Edits to a minibinder against bacterial FMN reductase

Target, bacterial FMN reductase: MKVVCIGGTVTSGSATECALMLAGQAARQAGADVRHFGGDYLGVLPHYRGPGHEAGAGGELVEAVREADGIIIAAPGYHGTVSGLVKNALDYLEDLAGDARPYLDGRAVGLIATAYGDQATMSTMMTLRAITHALRGWPTPLGATVRTFQDLFDTQGACSDARVAAQLTMVGAQVVMGARSLAGAVA

Starting minibinder: MTEEEKREALIKLIKAAIKYFEKKGDKQSKAIADYFKAILEYIEDGDYIEEDLDSYAEKAKKVVRNR

A model of the two together, with the target as the first chain:
């Protein structure tokens, strides 16, 4: 069982990346092999220019997703929607268009939205779900909405809010559960 | 179909799928039933988007057909 985590910001130690790591750890504890593509990786991805345009750019991400049974995406909400950084990474999944499982087809997708307030986190979550469906992915029923008006993660990545930590853990668990449920449907 | 009709049809389908997989009773079937219970709760809570309704209906039918 392979799970790929995608998300973060240009800022080291962002709440977005910490939330992603916690959900990824929950998926690992549920028995998944977890691969993490955080803000440092995403921050140096060129703007996506289409299949075959630049050899090697984003290749590690695309190959990891090709082999994955589950995906966890964490994105901040900027200006009413998903950040450009995360969206650019997701645009690289066009390279899977010719696959037997194109884009995110046949994969369970856990979603994490970070933003300052309630409306922004919910708006970002709804957008992430719509993007997931457009990529033919299977979003888990629970998505985690994380408000960032206060620091929730210490320097070790531990979450100080038990409710937020429980949501993130459940997202990771649901991705593994969903991926297992889908294995019989796709194979 | 209207969104409300899609929602009602999906709930009915998911409840039938849960019953089907619980009756089969093996470990994988029980795990599938538990996952559909989580989907049911999500849909009943009302926080879904319309795209969820079509996607989960397709998923439920496909999982049942392939089992």
């Amino acid at each position: 069982m392979k799970v790929v985590c995608i998300g973060g910001t240009v800022t080291s130690g962002s709440a977005t990346e910490c939330a992603l790591m916690l959900a990824g750890q929950a998926a690992r504890q549920a028995g998944a092999d977890v691969r993490h593509f955080g803000g440092d990786y995403l921050g140096v991805l060129p703007h996506y220019r289409g299949p075959g345009h630049e050899a090697g750019a984003g290749g590690e991400l695309v190959e990891a997703v090709r082999e994955a049974d589950g995906i966890i995406i964490a994105a901040p909400g900027y200006h009413g929607t998903v950040s450009g950084l995360v969206k650019n990474a997701l645009d690289y999944l066009e390279d899977l268009a010719g696959d037997a499982r194109p884009y995110l087809d046949g994969r369970a997708v856990g979603l994490i939205a970070t933003a300052y307030g309630d409306q922004a986190t919910m708006s970002t979550m709804m957008t992430l779900r719509a993007i997931t469906h457009a990529l033919r992915g299977w979003p888990t029923p629970l998505g985690a909405t994380v408000r960032t008006f206060q620091d929730l993660f210490d320097t070790q990545g531990a979450c100080s809010d038990a409710r937020v930590a429980a949501q993130l853990t459940m997202v990771g668990a649901q991705v593994v559960m969903g991926a297992r449920s889908l294995a019989g449907a796709v194979a | 179909m209207t969104e409300e009709e899609k929602r009602e049809a999906l709930i009915k389908l998911i409840k039938a799928a849960i019953k089907y997989f619980e009756k089969k009773g093996d470990k994988q079937s029980k795990a599938i039933a538990d996952y559909f219970k989580a989907i049911l709760e999500y849909i009943e809570d009302g926080d879904y988007i319309e795209e969820d309704l079509d996607s989960y209906a397709e998923k439920a039918k496909k999982v049942v057909r392939n089992r």

Every structure and every effect on binding described here is computed rather than measured.

1. Does A31L/E51L/D52W increase binding, decrease it or leave it unchanged? Result: Predicted binding is greatly decreased, and the starting design remains the incumbent. There, Ala31 on helix 2 only grazes the target. On helix 3, Glu51 rests against target His133, while Asp52 hydrogen-bonds to that histidine and forms a salt bridge with target Arg129. The variant cannot be placed reliably. Losing the salt bridge is a plausible cause, but the edits are not separated.

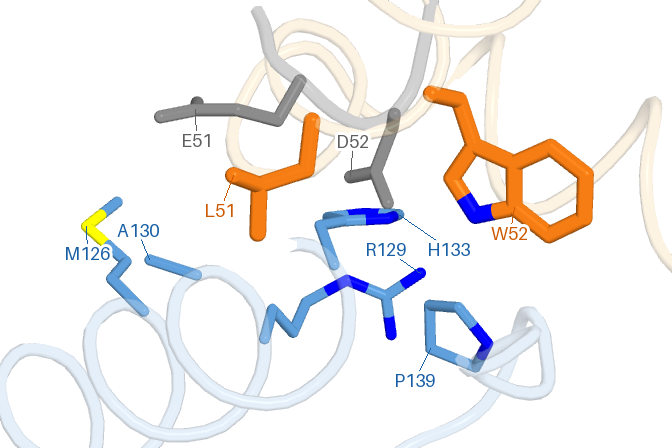
E51L and D52W, overlaid on the incumbent's pose near target Arg129 and His133, with old side chains gray, new ones orange and target residues blue. Only one of the repeated predictions is pictured each time, with dashes for its possible hydrogen bonds; the text follows the consensus of the predictions, so the two can differ.

2. Is binding impaired by Y42E? Result: Yes, severely, the prediction says. Tyr42 on helix 2 hydrogen-bonds to target Arg129 and lies against both it and Pro141. With glutamate, no dependable pose emerges. Although a carboxylate could pair with arginine, it apparently cannot replace the ring's reach and packing surface.

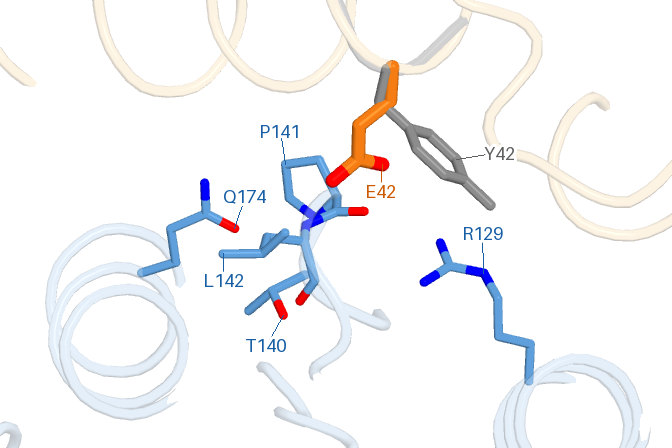
Y42E, overlaid on the incumbent's pose near target Arg129 and Pro141.

3. Is it correct to say that Y35W outperforms the incumbent? Result: Correct; predicted binding improves, and the edit is kept. Tyr35 on helix 2 contacts target Pro141, Met177 and Gly178. Tryptophan retains these and adds target Trp138, Thr140 and Ser181, so its larger ring seems to fill the space between loop and helix better. Nearby, binder Phe36 gains contact with target Trp138, binder Ile39 shifts there from Pro141, and binder Gln28 gains a hydrogen bond to the backbone of target Ser181.

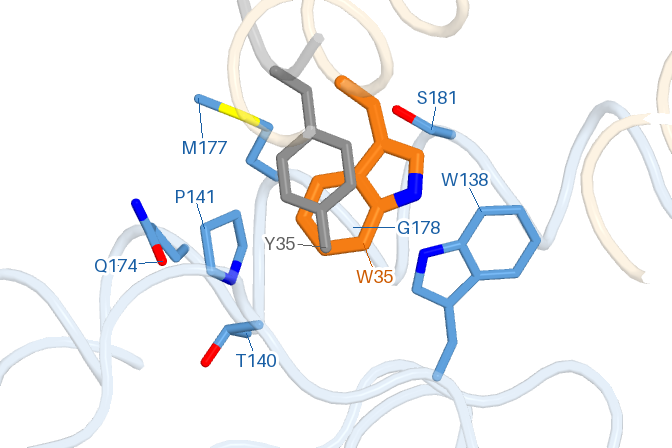
Y35W among target Trp138, Pro141, Met177 and Ser181.

4. Is binding raised, lowered or unchanged by F36Y? Result: Lowered, as modelled, so Phe36 stays. Either ring at this helix 2 position sits against target Trp138, and the contacts do not explain the loss. One possibility is that the added hydroxyl gives up water without finding a partner.

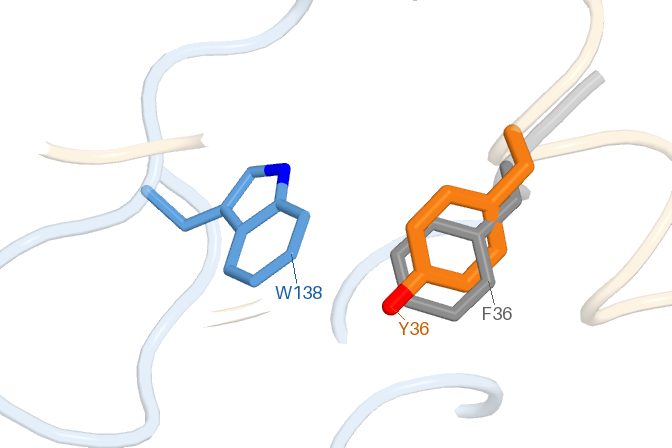
F36Y beside target Trp138.

5. Does A31L impair binding? Result: Not at all; predicted binding is enhanced, and this variant becomes the incumbent. Binder Ala31 meets target Ser181 through a backbone hydrogen bond, whereas leucine packs against that residue, probably burying more surface. Suspicion in variant 1 therefore falls on the other two edits, although that variant also lacks Trp35.

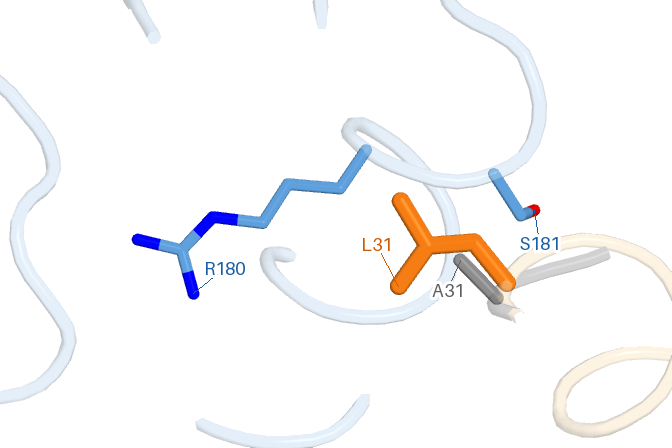
A31L beside target Arg180 and Ser181.

6. Can we say that D34E outperforms the incumbent? Result: No; predicted performance is on par, and the incumbent stands. Both acids at this helix 2 position only brush target Met177, so the extra methylene appears to matter little.

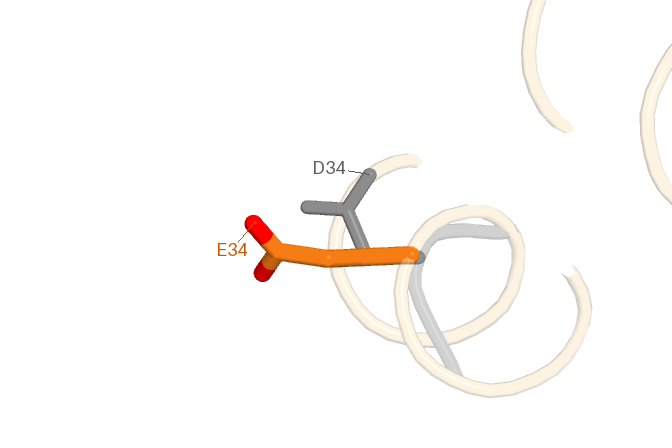
D34E, with no target residue close enough to draw.

7. How should binding after Y42F/E51D/K62Y be classified: increased, decreased or unchanged? Result: Decreased in the prediction, and the edits are dropped. Binder Phe42 keeps the packing against target Arg129 and Pro141 but lacks the hydroxyl that bonds to the arginine. Binder Asp51 still touches target His133. On helix 3, Lys62 forms a salt bridge with target Asp105, while tyrosine finds no lasting partner. Either lost polar contact could be responsible.

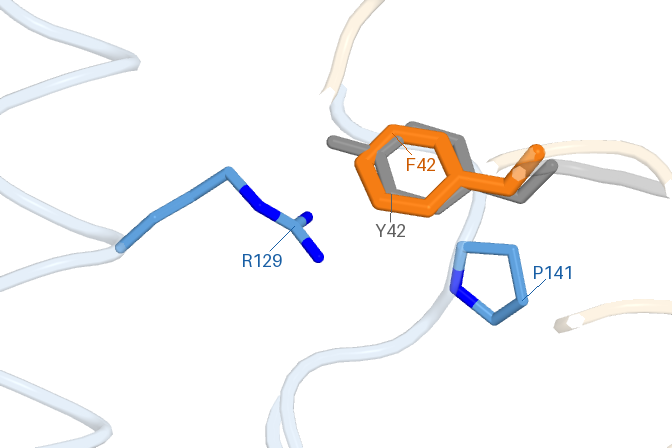
Y42F beside target Arg129 and Pro141.

8. Is binding impaired by D54E? Result: No, it is predicted to be preserved, and the incumbent stays. Neither acid at this helix 3 position holds a contact with the target. Binder Arg67 gains a hydrogen bond to the backbone of target Ala183, with no evident benefit.

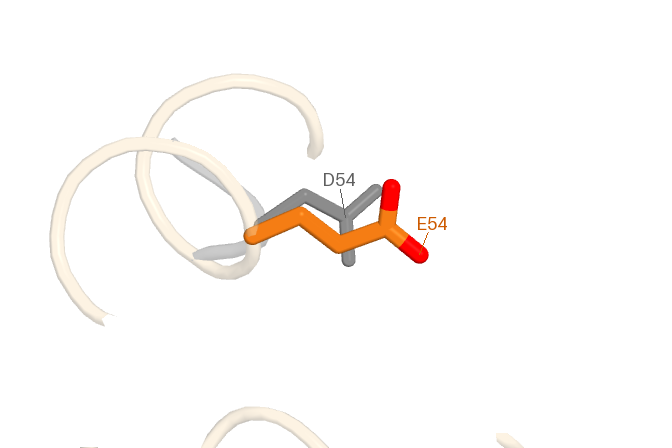
D54E, with no target residue near enough to show.

9. Is it correct that Y42E, now made alongside Leu31 and Trp35, outperforms the incumbent? Result: Incorrect; it is predicted to underperform by a wide margin. The edit again removes the ring and hydroxyl that engage target Arg129 and Pro141, and the binder's placement becomes uncertain. Better packing elsewhere on helix 2 does not seem to compensate.

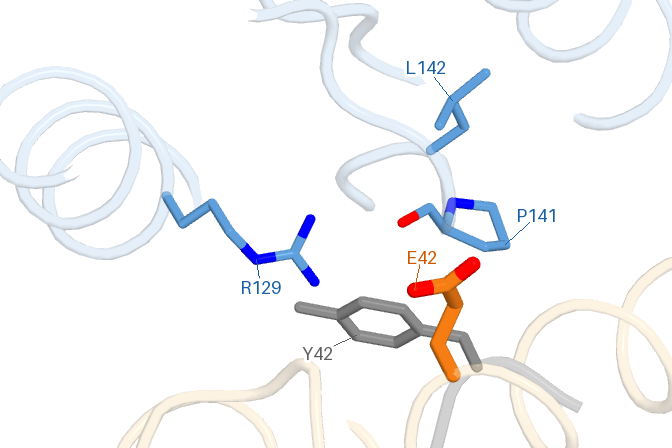
Y42E near target Arg129, Pro141 and Leu142.

10. Does Q28I/L31S/Y56D strengthen binding, weaken it or leave it alone? Result: Computed binding is far weaker, with no reliable pose. In the incumbent, Gln28 on helix 2 hydrogen-bonds to the backbone of target Arg180 and Ser181, and binder Leu31 leans on that serine. Tyr56 on helix 3 lies against target Trp138 and Pro139 and hydrogen-bonds to Arg129 and the Pro139 backbone. Each edit removes a contacting group, so none can take the blame alone.

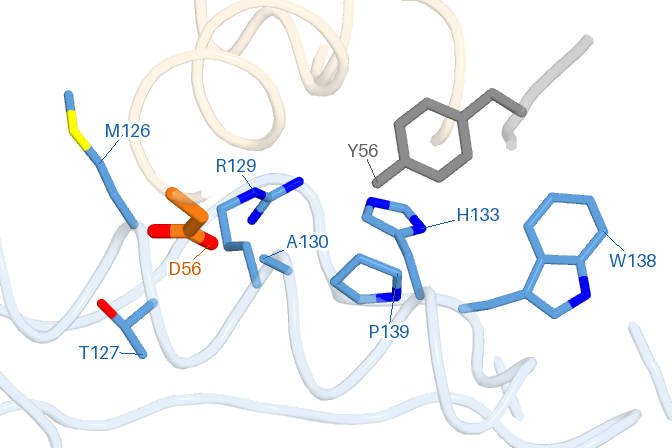
Y56D, overlaid on the incumbent's pose near target Arg129, Trp138 and Pro139.

11. Does binding suffer with E51M? Result: Yes, it is expected to suffer greatly. Binder Glu51 rests against target His133, and the methionine variant has no trustworthy placement. That modest contact does not explain so large a loss, though negative charge near target Arg129 may help.

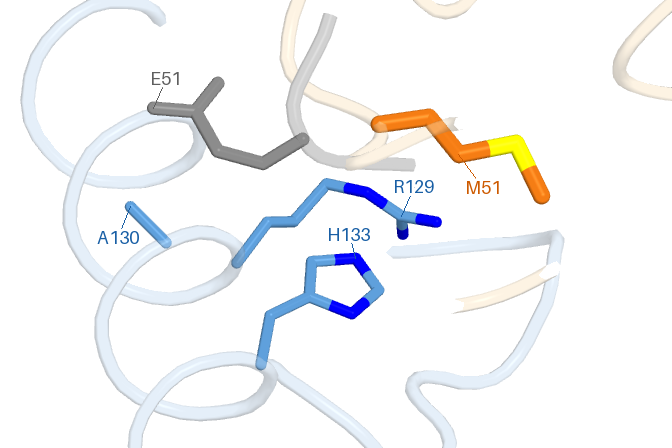
E51M, overlaid on the incumbent's pose near target Arg129, Ala130 and His133.

12. Is it correct to say that D34E/S55G/A60V outperforms the incumbent? Result: Correct, by a large predicted margin, and all three edits are carried forward. On helix 3, Val60 packs against target Trp138, which alanine scarcely reaches. Gly55 gives up serine's hydrogen bond to target His133; binder Lys59 now bonds to that histidine, while binder Glu51 loses contact with it. Binder Glu34 still only skims target Met177. Since D34E alone is neutral, the gain probably comes from valine's added bulk, the rearrangement around the histidine, or both.

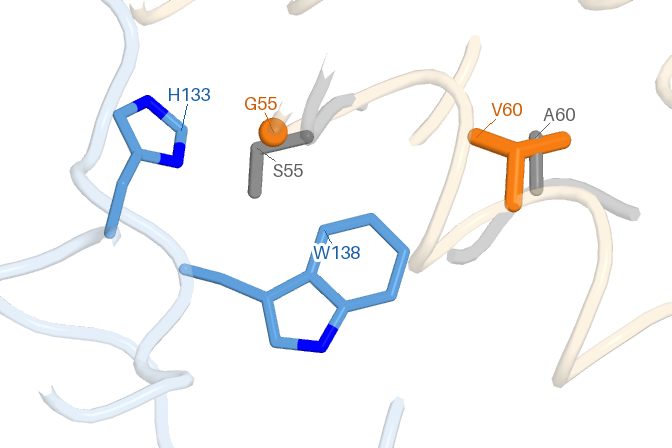
S55G and A60V beside target His133 and Trp138.

13. Is the effect of D52A on binding an increase, a decrease or no change? Result: A large predicted decrease. Binder Asp52 makes a salt bridge with target Arg129 and a hydrogen bond to His133. Alanine can make neither and merely grazes the histidine, and binder Glu51 also loses contact with target Ala130. This single edit suggests that the carboxylate is an anchor, consistent with variant 1.

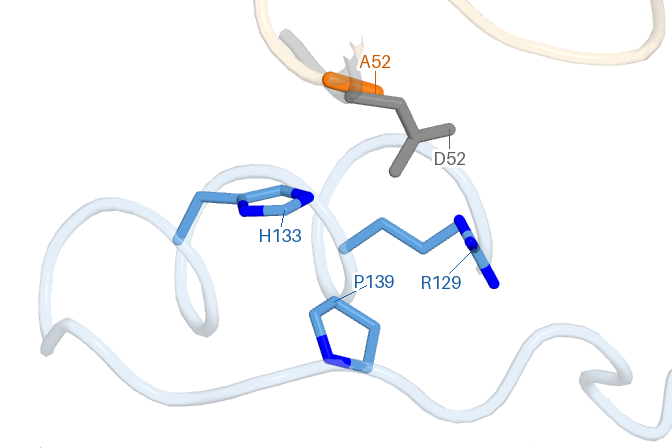
D52A near target Arg129, His133 and Pro139.

14. Is binding impaired by Y56Q/K59R/N66E? Result: Yes, heavily, as modelled. All three edits lie on helix 3. Gln56 loses tyrosine's hydrogen bonds to target Arg129 and the Pro139 backbone, and hardly reaches His133 or Trp138. Binder Arg59 keeps lysine's contacts with target Gly137 and Trp138 but not those with His133 and Arg136. Binder Glu66 just brushes target Ala185, where asparagine has no stable contact. Elsewhere, binder Tyr42 loses its bond to target Arg129, and new bonds from binder Ile49 and Glu50 do not make up the difference. Losing Tyr56 is the likeliest cause, though it is not isolated.

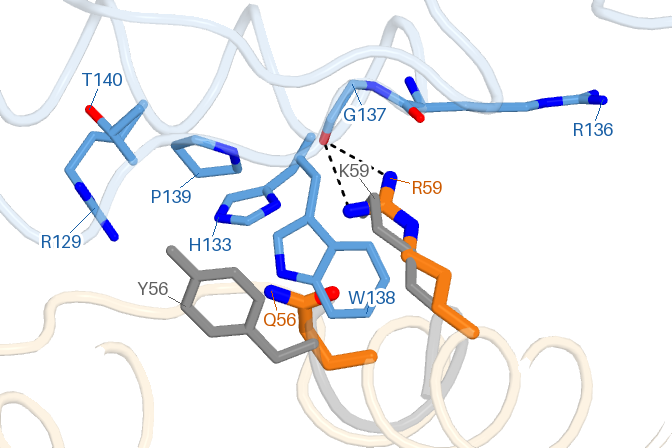
Y56Q and K59R among target Arg129, His133, Gly137 and Trp138.

15. Can we say that V63R outperforms the incumbent? Result: No; its predicted binding is far poorer. Val63 on helix 3 sits against target Trp138, and the arginine variant yields no convincing pose. A long, charged side chain probably fits badly where a compact nonpolar one meets the indole ring.

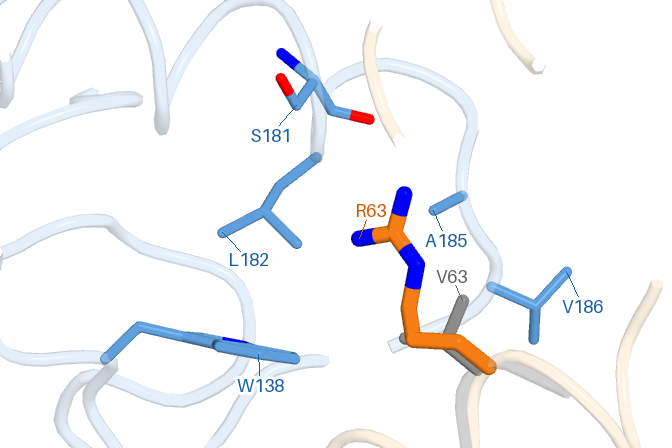
V63R, overlaid on the incumbent's pose near target Trp138, Leu182 and Val186.

16. Does A38L increase binding, decrease it or leave it unchanged? Result: Predicted binding increases, and the edit joins the incumbent. Ala38 on helix 2 makes only glancing contact with target Pro141 and Met177. Leucine reaches far enough to pack against target Pro141 and Gln174, plausibly extending the patch covered by binder Trp35.

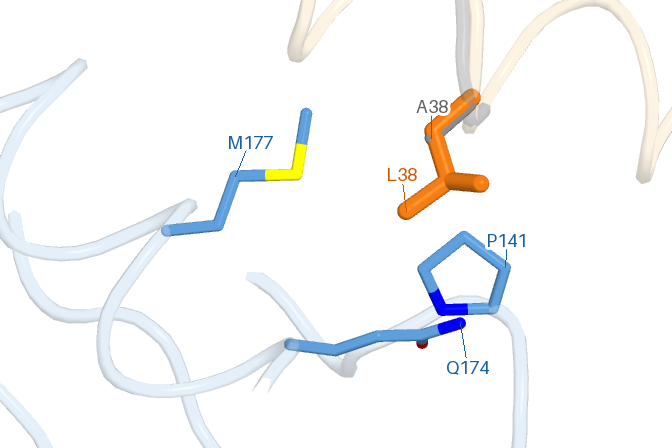
A38L near target Pro141, Gln174 and Met177.

17. Is binding impaired by K59R alone? Result: No, predicted binding is preserved, and the incumbent keeps Lys59. Both side chains hydrogen-bond to target His133 and the Gly137 backbone and lie along Arg136, Gly137 and Trp138. Arginine adds packing against the histidine without a clear gain. This points away from K59R as the cause of the loss in variant 14.

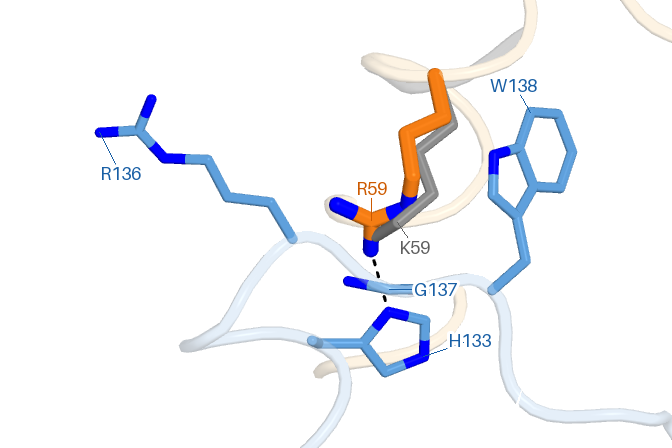
K59R beside target His133, Arg136, Gly137 and Trp138.

The best design overall carries A31L/D34E/Y35W/A38L/S55G/A60V. It has a confidently modelled interface and is predicted to bind far better than the start.

Final sequence: MTEEEKREALIKLIKAAIKYFEKKGDKQSKLIAEWFKLILEYIEDGDYIEEDLDGYAEKVKKVVRNR

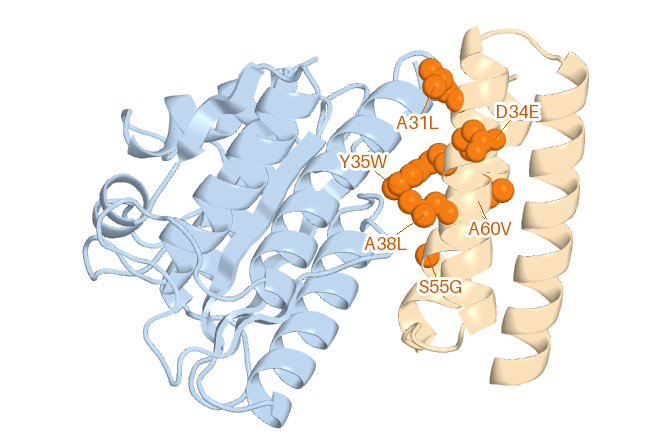
The whole final complex, with the target pale blue, the binder pale orange and side chains that differ from the start as orange spheres.

What, then, does this target want from a binder? The predictions favor nonpolar coverage of target Trp138, Pro141 and the helix face from Gln174 to Leu182. On binder helix 2, that means tryptophan at 35 and leucines at 31 and 38. Binder Phe36, Ile39, Val60 and Val63 gather around the target's tryptophan, although the benefit of Val60 is seen only together with Gly55 and Glu34.

They also favor a polar network around target Arg129 and His133, supplied by binder Asp52, tyrosines at 42 and 56, and lysine or arginine at 59. Binder Lys62 adds a salt bridge to target Asp105, while either acid serves at binder positions 34 and 54. The predictions argue against replacing the ring at 42 with an acid, removing the carboxylate at 51 or 52, adding a hydroxyl at 36, or putting a long, charged side chain at 63.